Researcher: On a surface that mixes acids, bases and nonpolar side chains, a binder has to cover the greasy parts without stranding any charges. That is the problem for an antibody Fv against ribose 5-phosphate isomerase B.

The target is: MIAVASDHGGFDLKQEVMAFLEEKGYEYKDFGCYDKKSVDYPDYARTVADKVLSKEAEFGILICGTGIGISIAANRIPGIRAALCSECFSAQATREHNNANILALGGRTVGPEVAKKIVETFLETPFSQDERHQRRIDGIEGKASGQQ

The starting Fv is: VH: DVQLQESGPSLVKPSQTLSLTCSVTGDSITNGAWSWIRKFPGNRLEYMGYVYYNGDTYYNPSLKSRISITRDTSKNQYYLDLNSVTTEDTATYYCANGDLEYWGQGTLVTVSA VL: DIVLTQSPATLSVTPGNSVSLSCRASQSVNIGLHWYQQKSHESPRLLIKYADELASGIPSRFRGRGRGTRFRLSINSVETEDFGMYFCQQDLLRPYTFGGGTKLEIK

Backbone model:
Amino acid sequence: MIAVASDHGGFDLKQEVMAFLEEKGYEYKDFGCYDKKSVDYPDYARTVADKVLSKEAEFGILICGTGIGISIAANRIPGIRAALCSECFSAQATREHNNANILALGGRTVGPEVAKKIVETFLETPFSQDERHQRRIDGIEGKASGQQ
Amino acid sequence: DVQLQESGPSLVKPSQTLSLTCSVTGDSITNGAWSWIRKFPGNRLEYMGYVYYNGDTYYNPSLKSRISITRDTSKNQYYLDLNSVTTEDTATYYCANGDLEYWGQGTLVTVSA
Amino acid sequence: DIVLTQSPATLSVTPGNSVSLSCRASQSVNIGLHWYQQKSHESPRLLIKYADELASGIPSRFRGRGRGTRFRLSINSVETEDFGMYFCQQDLLRPYTFGGGTKLEIK
Repeated sequence: MIAVASDHGGFDLKQEVMAFLEEKGYEYKDFGCYDKKSVDYPDYARTVADKVLSKEAEFGILICGTGIGISIAANRIPGIRAALCSECFSAQATREHNNANILALGGRTVGPEVAKKIVETFLETPFSQDERHQRRIDGIEGKASGQQ
Repeated sequence: DVQLQESGPSLVKPSQTLSLTCSVTGDSITNGAWSWIRKFPGNRLEYMGYVYYNGDTYYNPSLKSRISITRDTSKNQYYLDLNSVTTEDTATYYCANGDLEYWGQGTLVTVSA
Repeated sequence: DIVLTQSPATLSVTPGNSVSLSCRASQSVNIGLHWYQQKSHESPRLLIKYADELASGIPSRFRGRGRGTRFRLSINSVETEDFGMYFCQQDLLRPYTFGGGTKLEIK
């Protein structure tokens, strides 16, 4: 299952991404709706992160205006490696090298057709299993004991 | 079929540590997340915390760092330790998987002098 | 913490009639609201996940609806095995919380 969320800046792009996920047969769940009075984009980031960490979701997709703020929020959560991608090379590289578990997109900076390609590349690219990359991931994670 | 089973003492004295074991069959505890929940007298449920597939944990802040959840992947078991218990910790304790679809049978733990 | 308020606290019903149970969140939980049944001396049983998705093996007479702060669980044509406690639970915002429950009992 793919966990998907956005704020207002990412809402329209999120609709296009979900339509693409449905077309391709991915199971997904939309966790980010327009409830401005109750939840900010950091709360959406944490909700998607919790689903990824519990393995209820295989991956997360987080969308805001530029993708920057929601990726920063997600990356403050131990065990999350959120990658802001604006093109397919970055999407492929972050999966192969960083074993990223959340994709971040900018709804105002990336068009729908490019976003669909980024999403497809991210979801279909396996982690390389390279020990050098795993060692660097371990350094990022602070050996798992660095959680807050 | 995933099955969970709680085990441990039914009576604990105040100020001691409550220690429980959850034995899991039908799935590996290295998949997903694994939770502890308790039900107080009067039907109030509290989500105590969980351990992720990679060993990282989350604890309800209401437990004020008294809680520890650990695991032994070789035995496919995970554990609850609740320190410095009081009579207010008397409850039925459940283990469950992360999305709370599969629950253990529950074990009543009474904290009494 | 998000407080989930369930109403009514007790609901008496004759088998064959339909009922609706309410759960209200102190702030939006979007669709991150789930429903559980617990009968006497049993563990909780997942009925509805994500506000409206019927859990595996649950009869279609159970139906969930809602989003945000207001949720309902409906039981169409209550059967004798449906009597017991019903809880809502949210997992959108940590700490995850449960409602106080509604007891469904025979009239």

Modeller: Every structure and binding change here is a computed prediction, with nothing measured in the lab. Numbering runs sequentially along each chain; antibody residues are marked heavy-chain or light-chain, and the rest are the target's. The starting design has no reliable pose, so its contacts are unknown.

Researcher: Does D to G at heavy-chain position 56, in CDR-H2, make the association less stable?

Modeller: No, predicted stability is about the same. Removing the acid leaves the pose uncertain, and the starting design stays.

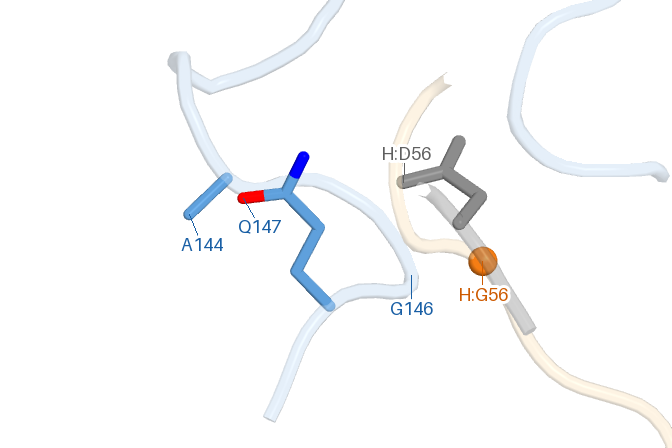
Heavy-chain D to G at position 56 near A144, G146 and Q147, with the old side chain gray, the new orange and target residues blue. These views use one predicted model apiece and draw its polar contacts as dashes; the description keeps to bonds found in a majority of the models.

Researcher: Does Y to Q at heavy-chain position 53, in the same loop, undermine the best design so far?

Modeller: Yes, predicted binding weakens, so it is dropped. The lost ring may matter, but no dependable pose shows why.

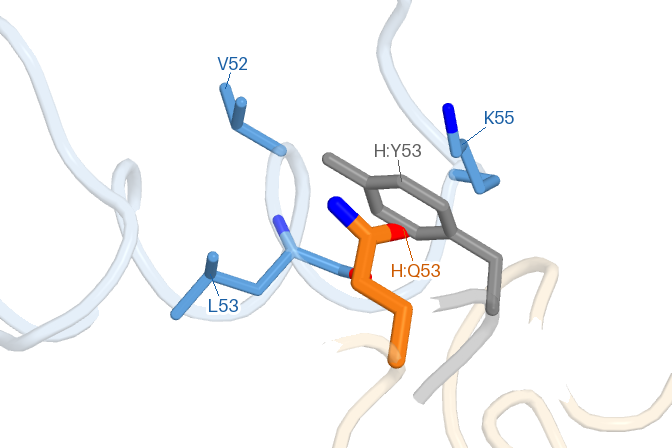
Heavy-chain Y to Q at position 53, with V52, L53 and K55.

Researcher: Give me a call on two light-chain mutations together, I to Y at position 31 in CDR-L1 and Y to D at position 50 in CDR-L2: keep, cut, or indifferent?

Modeller: Cut; predicted binding worsens. The pose remains unsettled, and neither mutation can be blamed alone.

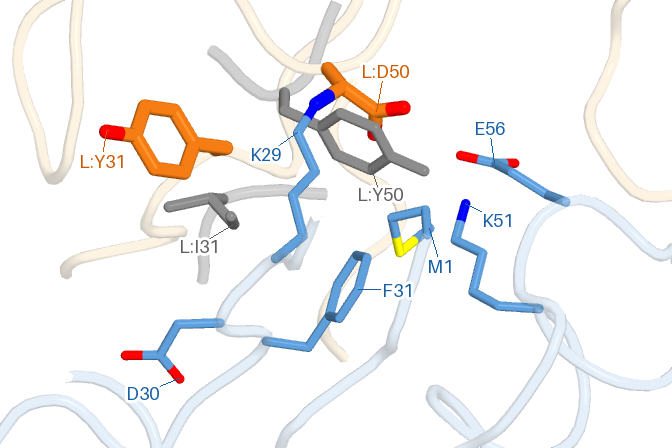
Light-chain I to Y at position 31 and Y to D at position 50, with K29, F31, K51 and E56.

Researcher: What is the expected effect of D to Y at heavy-chain position 56?

Modeller: It is expected to enhance binding, and is carried forward. A credible pose appears, with the tyrosine lying against P78 and S145 and hydrogen bonding to the latter. Since glycine changes little, the gain probably comes from adding the ring rather than losing the acid.

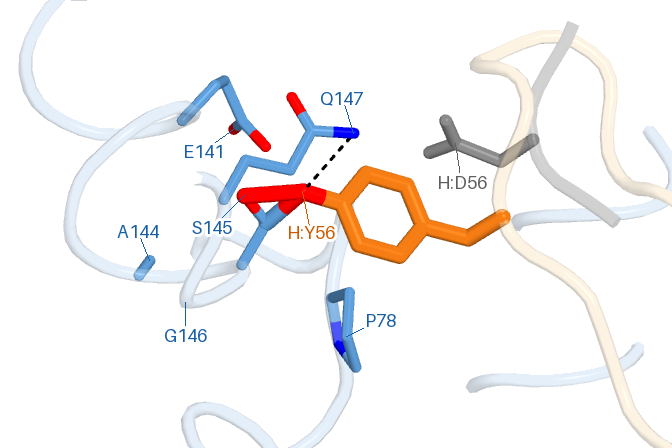
Heavy-chain D to Y at position 56, with P78 and S145.

Researcher: Heavy-chain Y52, in CDR-H2, hydrogen bonds to D50 and rests on L53. Report the expected outcome of Y to F at position 52.

Modeller: Binding is likely improved, and this mutant becomes the best design so far. The phenylalanine covers D50, L53 and S54, while heavy-chain Y50 takes over bonding to D50. Light-chain I31 and L92 also reach K29 and F31. Shedding the hydroxyl may let the interface settle more snugly.

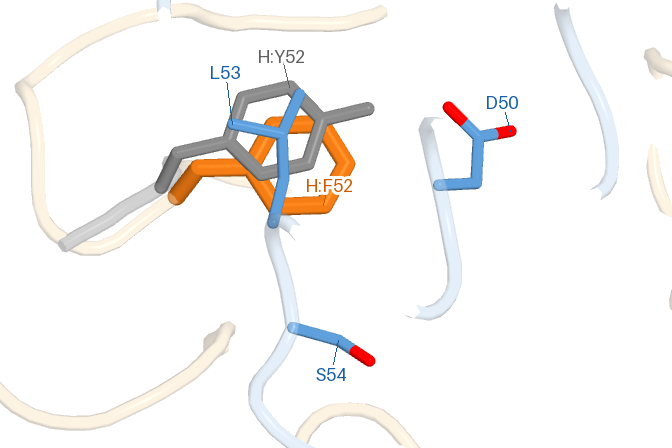
Heavy-chain Y to F at position 52, with D50, L53 and S54.

Researcher: Light-chain Y50 lies against K29, F31 and E56 and hydrogen bonds to K51 and E56. Does Y to F at position 50 compromise binding?

Modeller: Yes, severely in the prediction, so the tyrosine stays. The mutant has no trustworthy pose. Only the hydroxyl is removed, which suggests it is needed among these charged side chains.

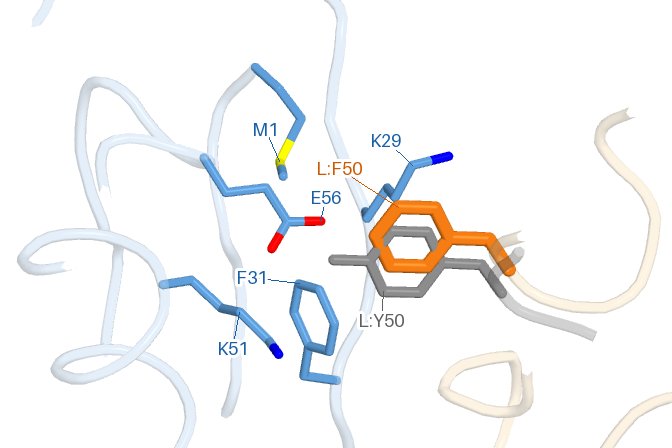
Light-chain Y to F at position 50, with K29, F31, K51 and E56.

Researcher: Heavy-chain N54, in CDR-H2, just grazes L53, P78 and G79. Does N to D at position 54 destabilize the association?

Modeller: Yes, it is predicted to become far less stable, and we keep asparagine. The pose turns uncertain. Such light contact explains little, though aspartate adds a charge and cannot donate a hydrogen bond to nearby backbone carbonyls.

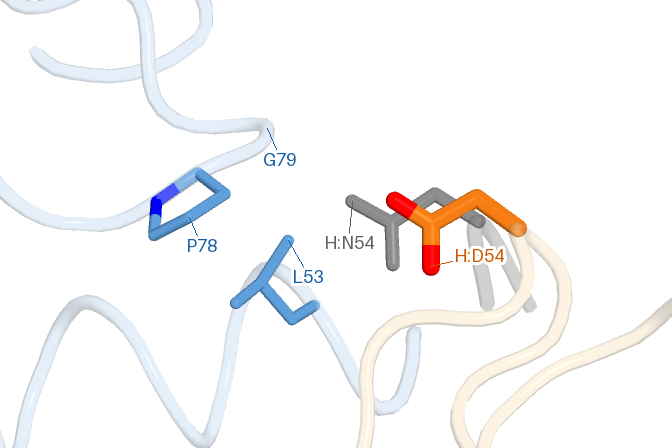
Heavy-chain N to D at position 54, laid onto the earlier design's pose, with L53, P78 and G79.

Researcher: Heavy-chain A33, in CDR-H1, touches S54, and heavy-chain F52 covers D50, L53 and S54. Do A to S at position 33 and F to L at position 52 together undermine the design?

Modeller: Yes, predicted binding falls sharply, and both are discarded. No reliable pose survives. Added polarity or the missing ring could disturb the fit around S54; this mutant cannot separate them.

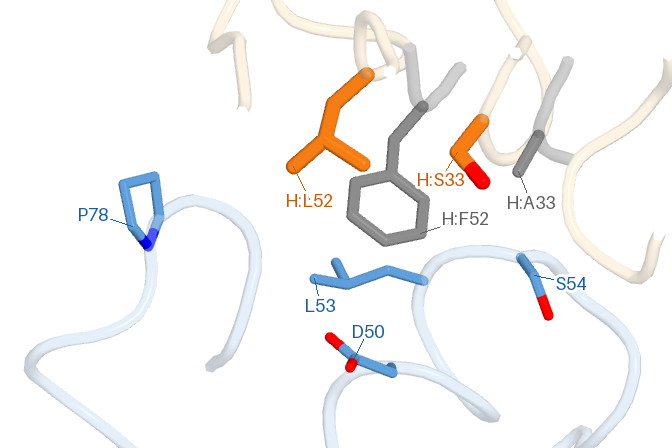
Heavy-chain A to S at position 33 and F to L at position 52, with D50, L53 and S54.

Researcher: Heavy-chain Y56 now rests on P78. Your call on Y to K at position 56?

Modeller: Cut; predicted binding worsens greatly, and the pose becomes doubtful. A flexible, charged lysine presumably cannot replace a flat ring against proline.

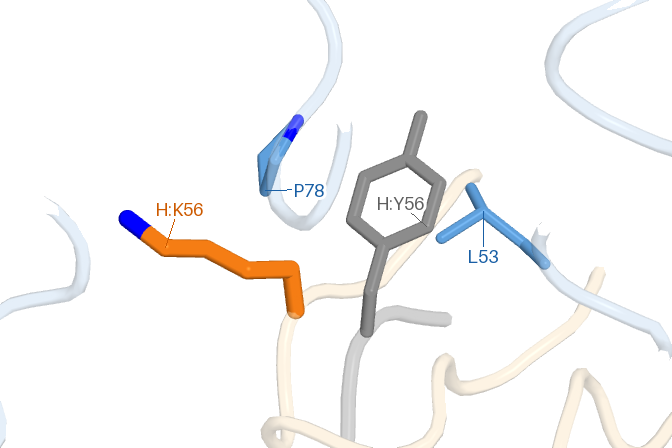
Heavy-chain Y to K at position 56, with L53 and P78.

Researcher: Light-chain N30, in CDR-L1, contacts F31 and Y34 and hydrogen bonds to the F31 backbone. What should N to S at position 30 do?

Modeller: It is expected to enhance binding, and we adopt it. Serine retains those contacts and adds a hydrogen bond to Y34, so the shorter side chain may fit better. That apparently outweighs light-chain Y50 losing its bond to K51 and light-chain D91 approaching the like-charged E56.

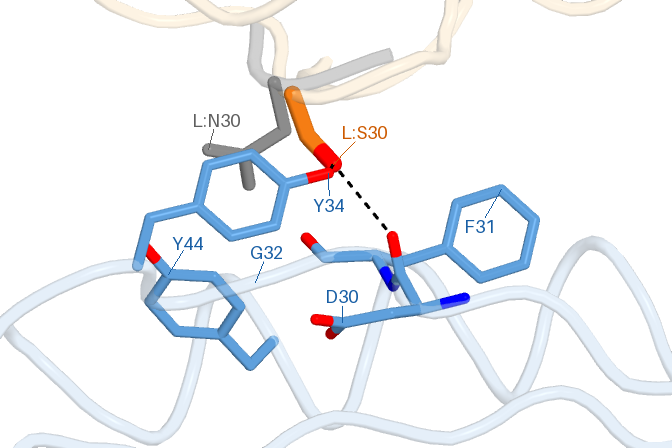
Light-chain N to S at position 30, with F31 and Y34.

Researcher: Light-chain Y96, in CDR-L3, hydrogen bonds to D50. Report the expected outcome of Y to T at position 96.

Modeller: Binding is likely much impaired, so we reject it. Threonine makes no lasting contact, probably being too short to reach D50. Heavy-chain A33 and F52 also lose S54, and heavy-chain N54 loses a bond to the P78 backbone, although light-chain Y50 gains contact with K51.

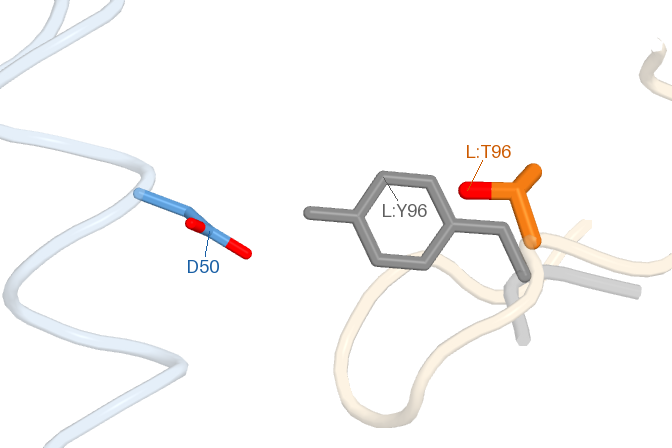
Light-chain Y to T at position 96, with D50.

Researcher: Neither heavy-chain T57, in CDR-H2, nor light-chain G32, in CDR-L1, touches the target consistently. Does pairing T to A at position 57 with G to A at position 32 compromise binding?

Modeller: No, it is a predicted improvement, and both go forward. Light-chain A32 meets F31, while heavy-chain A57 stays out of contact. Heavy-chain Y56 gains L53, and light-chain Y50 bonds to K51 again. A methyl against an aromatic ring plausibly helps, but neither mutation is tested alone.

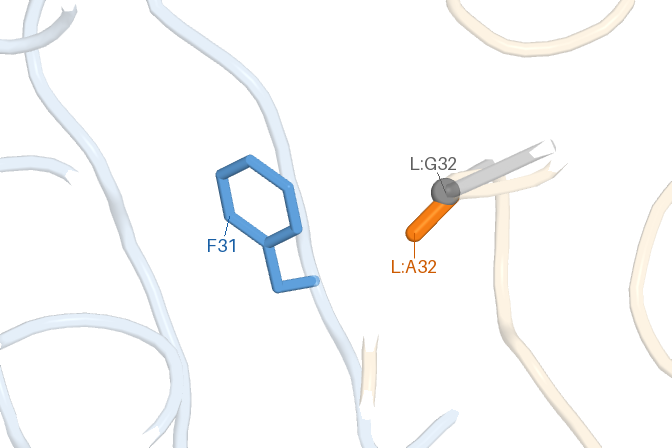
Light-chain G to A at position 32, with F31.

Researcher: Heavy-chain F52 still covers D50, L53 and S54, and light-chain E53, in CDR-L2, forms a salt bridge with K29. Do F to W at position 52 and E to D at position 53 together make the association less stable?

Modeller: Yes, far less stable in the model, so neither is kept. There is no convincing pose. Tryptophan may crowd the helix, aspartate may fall short of K29, or both.

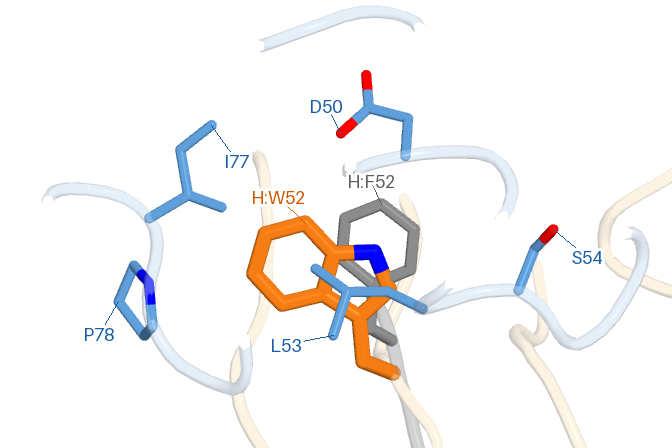
Heavy-chain F to W at position 52, with D50, L53 and S54.

Researcher: Heavy-chain D99, in CDR-H3, sits near E56, acid beside acid. Does D to A at position 99 undermine the design?

Modeller: No, predicted binding keeps pace, and the best design so far stands. Alanine touches E56, while light-chain Y50 shifts its packing from E56 to K51. The repulsion may cost little.

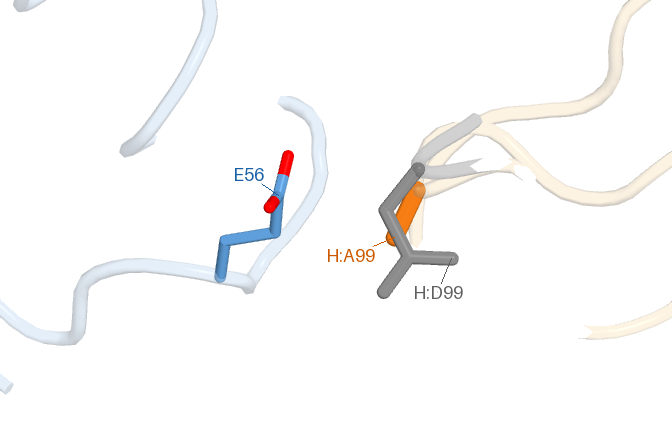
Heavy-chain D to A at position 99, with E56.

Researcher: For that same aspartate beside E56, what is your call on D to H at heavy-chain position 99?

Modeller: Indifferent; predicted binding is flat, and aspartate stays. Histidine only brushes E56. With three different side chains faring alike, this position seems to contribute little.

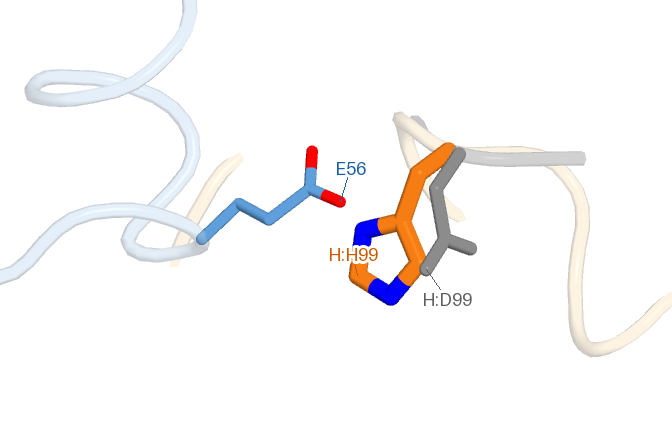
Heavy-chain D to H at position 99, with E56.

Researcher: Heavy-chain F52 lies across D50, L53 and S54. What do you expect from F to L at position 52 alone?

Modeller: It is expected to diminish binding greatly, so phenylalanine remains. Leucine reaches only L53. Heavy-chain N54 loses its bond to the P78 backbone, and heavy-chain Y56 loses L53 and I77. The ring seems to brace the whole loop, and its loss could suffice to explain the earlier mutant with heavy-chain S33.

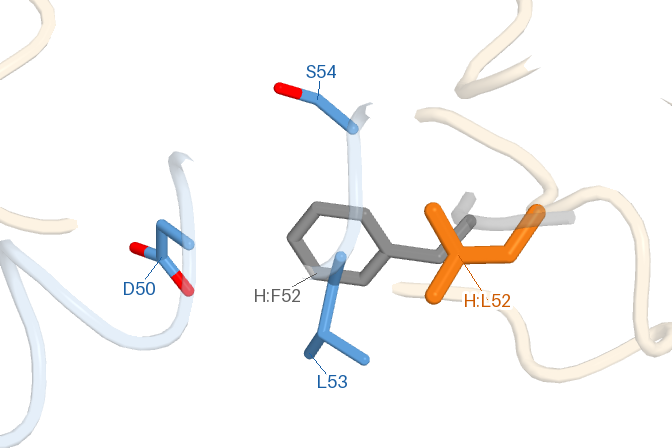
Heavy-chain F to L at position 52, with D50, L53 and S54.

Researcher: Light-chain I31 rests on K29, and its backbone hydrogen bonds to Y34. Report the expected outcome of I to L at position 31.

Modeller: Binding is likely comparable, and isoleucine stays. Leucine makes the same contacts, probably because either side chain can cover the lysine's nonpolar stem and the bond needs only backbone.

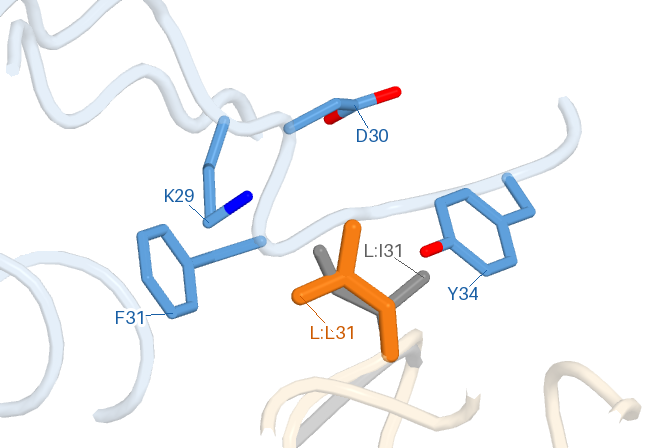
Light-chain I to L at position 31, with K29, F31 and Y34.

Researcher: Which design is best overall?

Modeller: The one carrying heavy-chain F52, Y56 and A57 with light-chain S30 and A32. It has a confidently modelled interface and is predicted to bind far better than the start.

Its sequence is: VH: DVQLQESGPSLVKPSQTLSLTCSVTGDSITNGAWSWIRKFPGNRLEYMGYVFYNGYAYYNPSLKSRISITRDTSKNQYYLDLNSVTTEDTATYYCANGDLEYWGQGTLVTVSA VL: DIVLTQSPATLSVTPGNSVSLSCRASQSVSIALHWYQQKSHESPRLLIKYADELASGIPSRFRGRGRGTRFRLSINSVETEDFGMYFCQQDLLRPYTFGGGTKLEIK

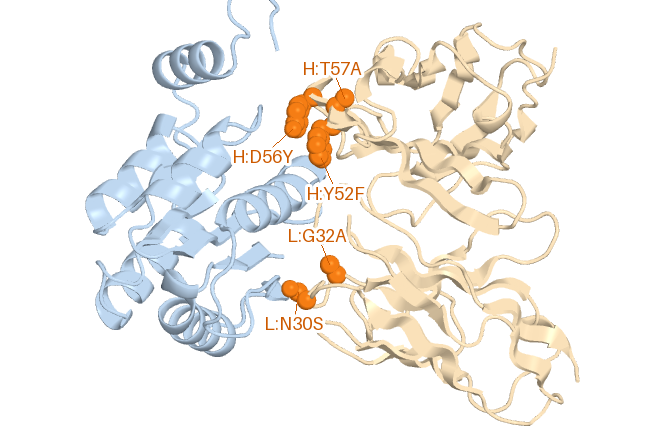
The whole final complex, with the target pale blue, the binder pale orange and side chains that differ from the start as orange spheres.

Researcher: So what does this target want from a binder?

Modeller: The predictions favor aromatic rings on the patch around L53 and P78: phenylalanine at heavy-chain 52 and tyrosines at heavy-chain 53 and 56, with neutral heavy-chain N54 bonding to backbone. Beside F31 and Y34, they favor small residues, light-chain S30 and possibly A32.

The charged residues call for polar partners with reach. Light-chain Y50 bonds to K51 and E56, and light-chain Y96 and heavy-chain Y50 to D50. Light-chain E53, D91 and R94 form modelled salt bridges with K29, K51 and D50 respectively, though none is tested alone.

Heavy-chain 99 appears tolerant, and light-chain 31 accepts isoleucine or leucine. The predictions argue against charge at heavy-chain 54 or 56, leucine at heavy-chain 52, losing the hydroxyl at light-chain 50, and shortening light-chain 96.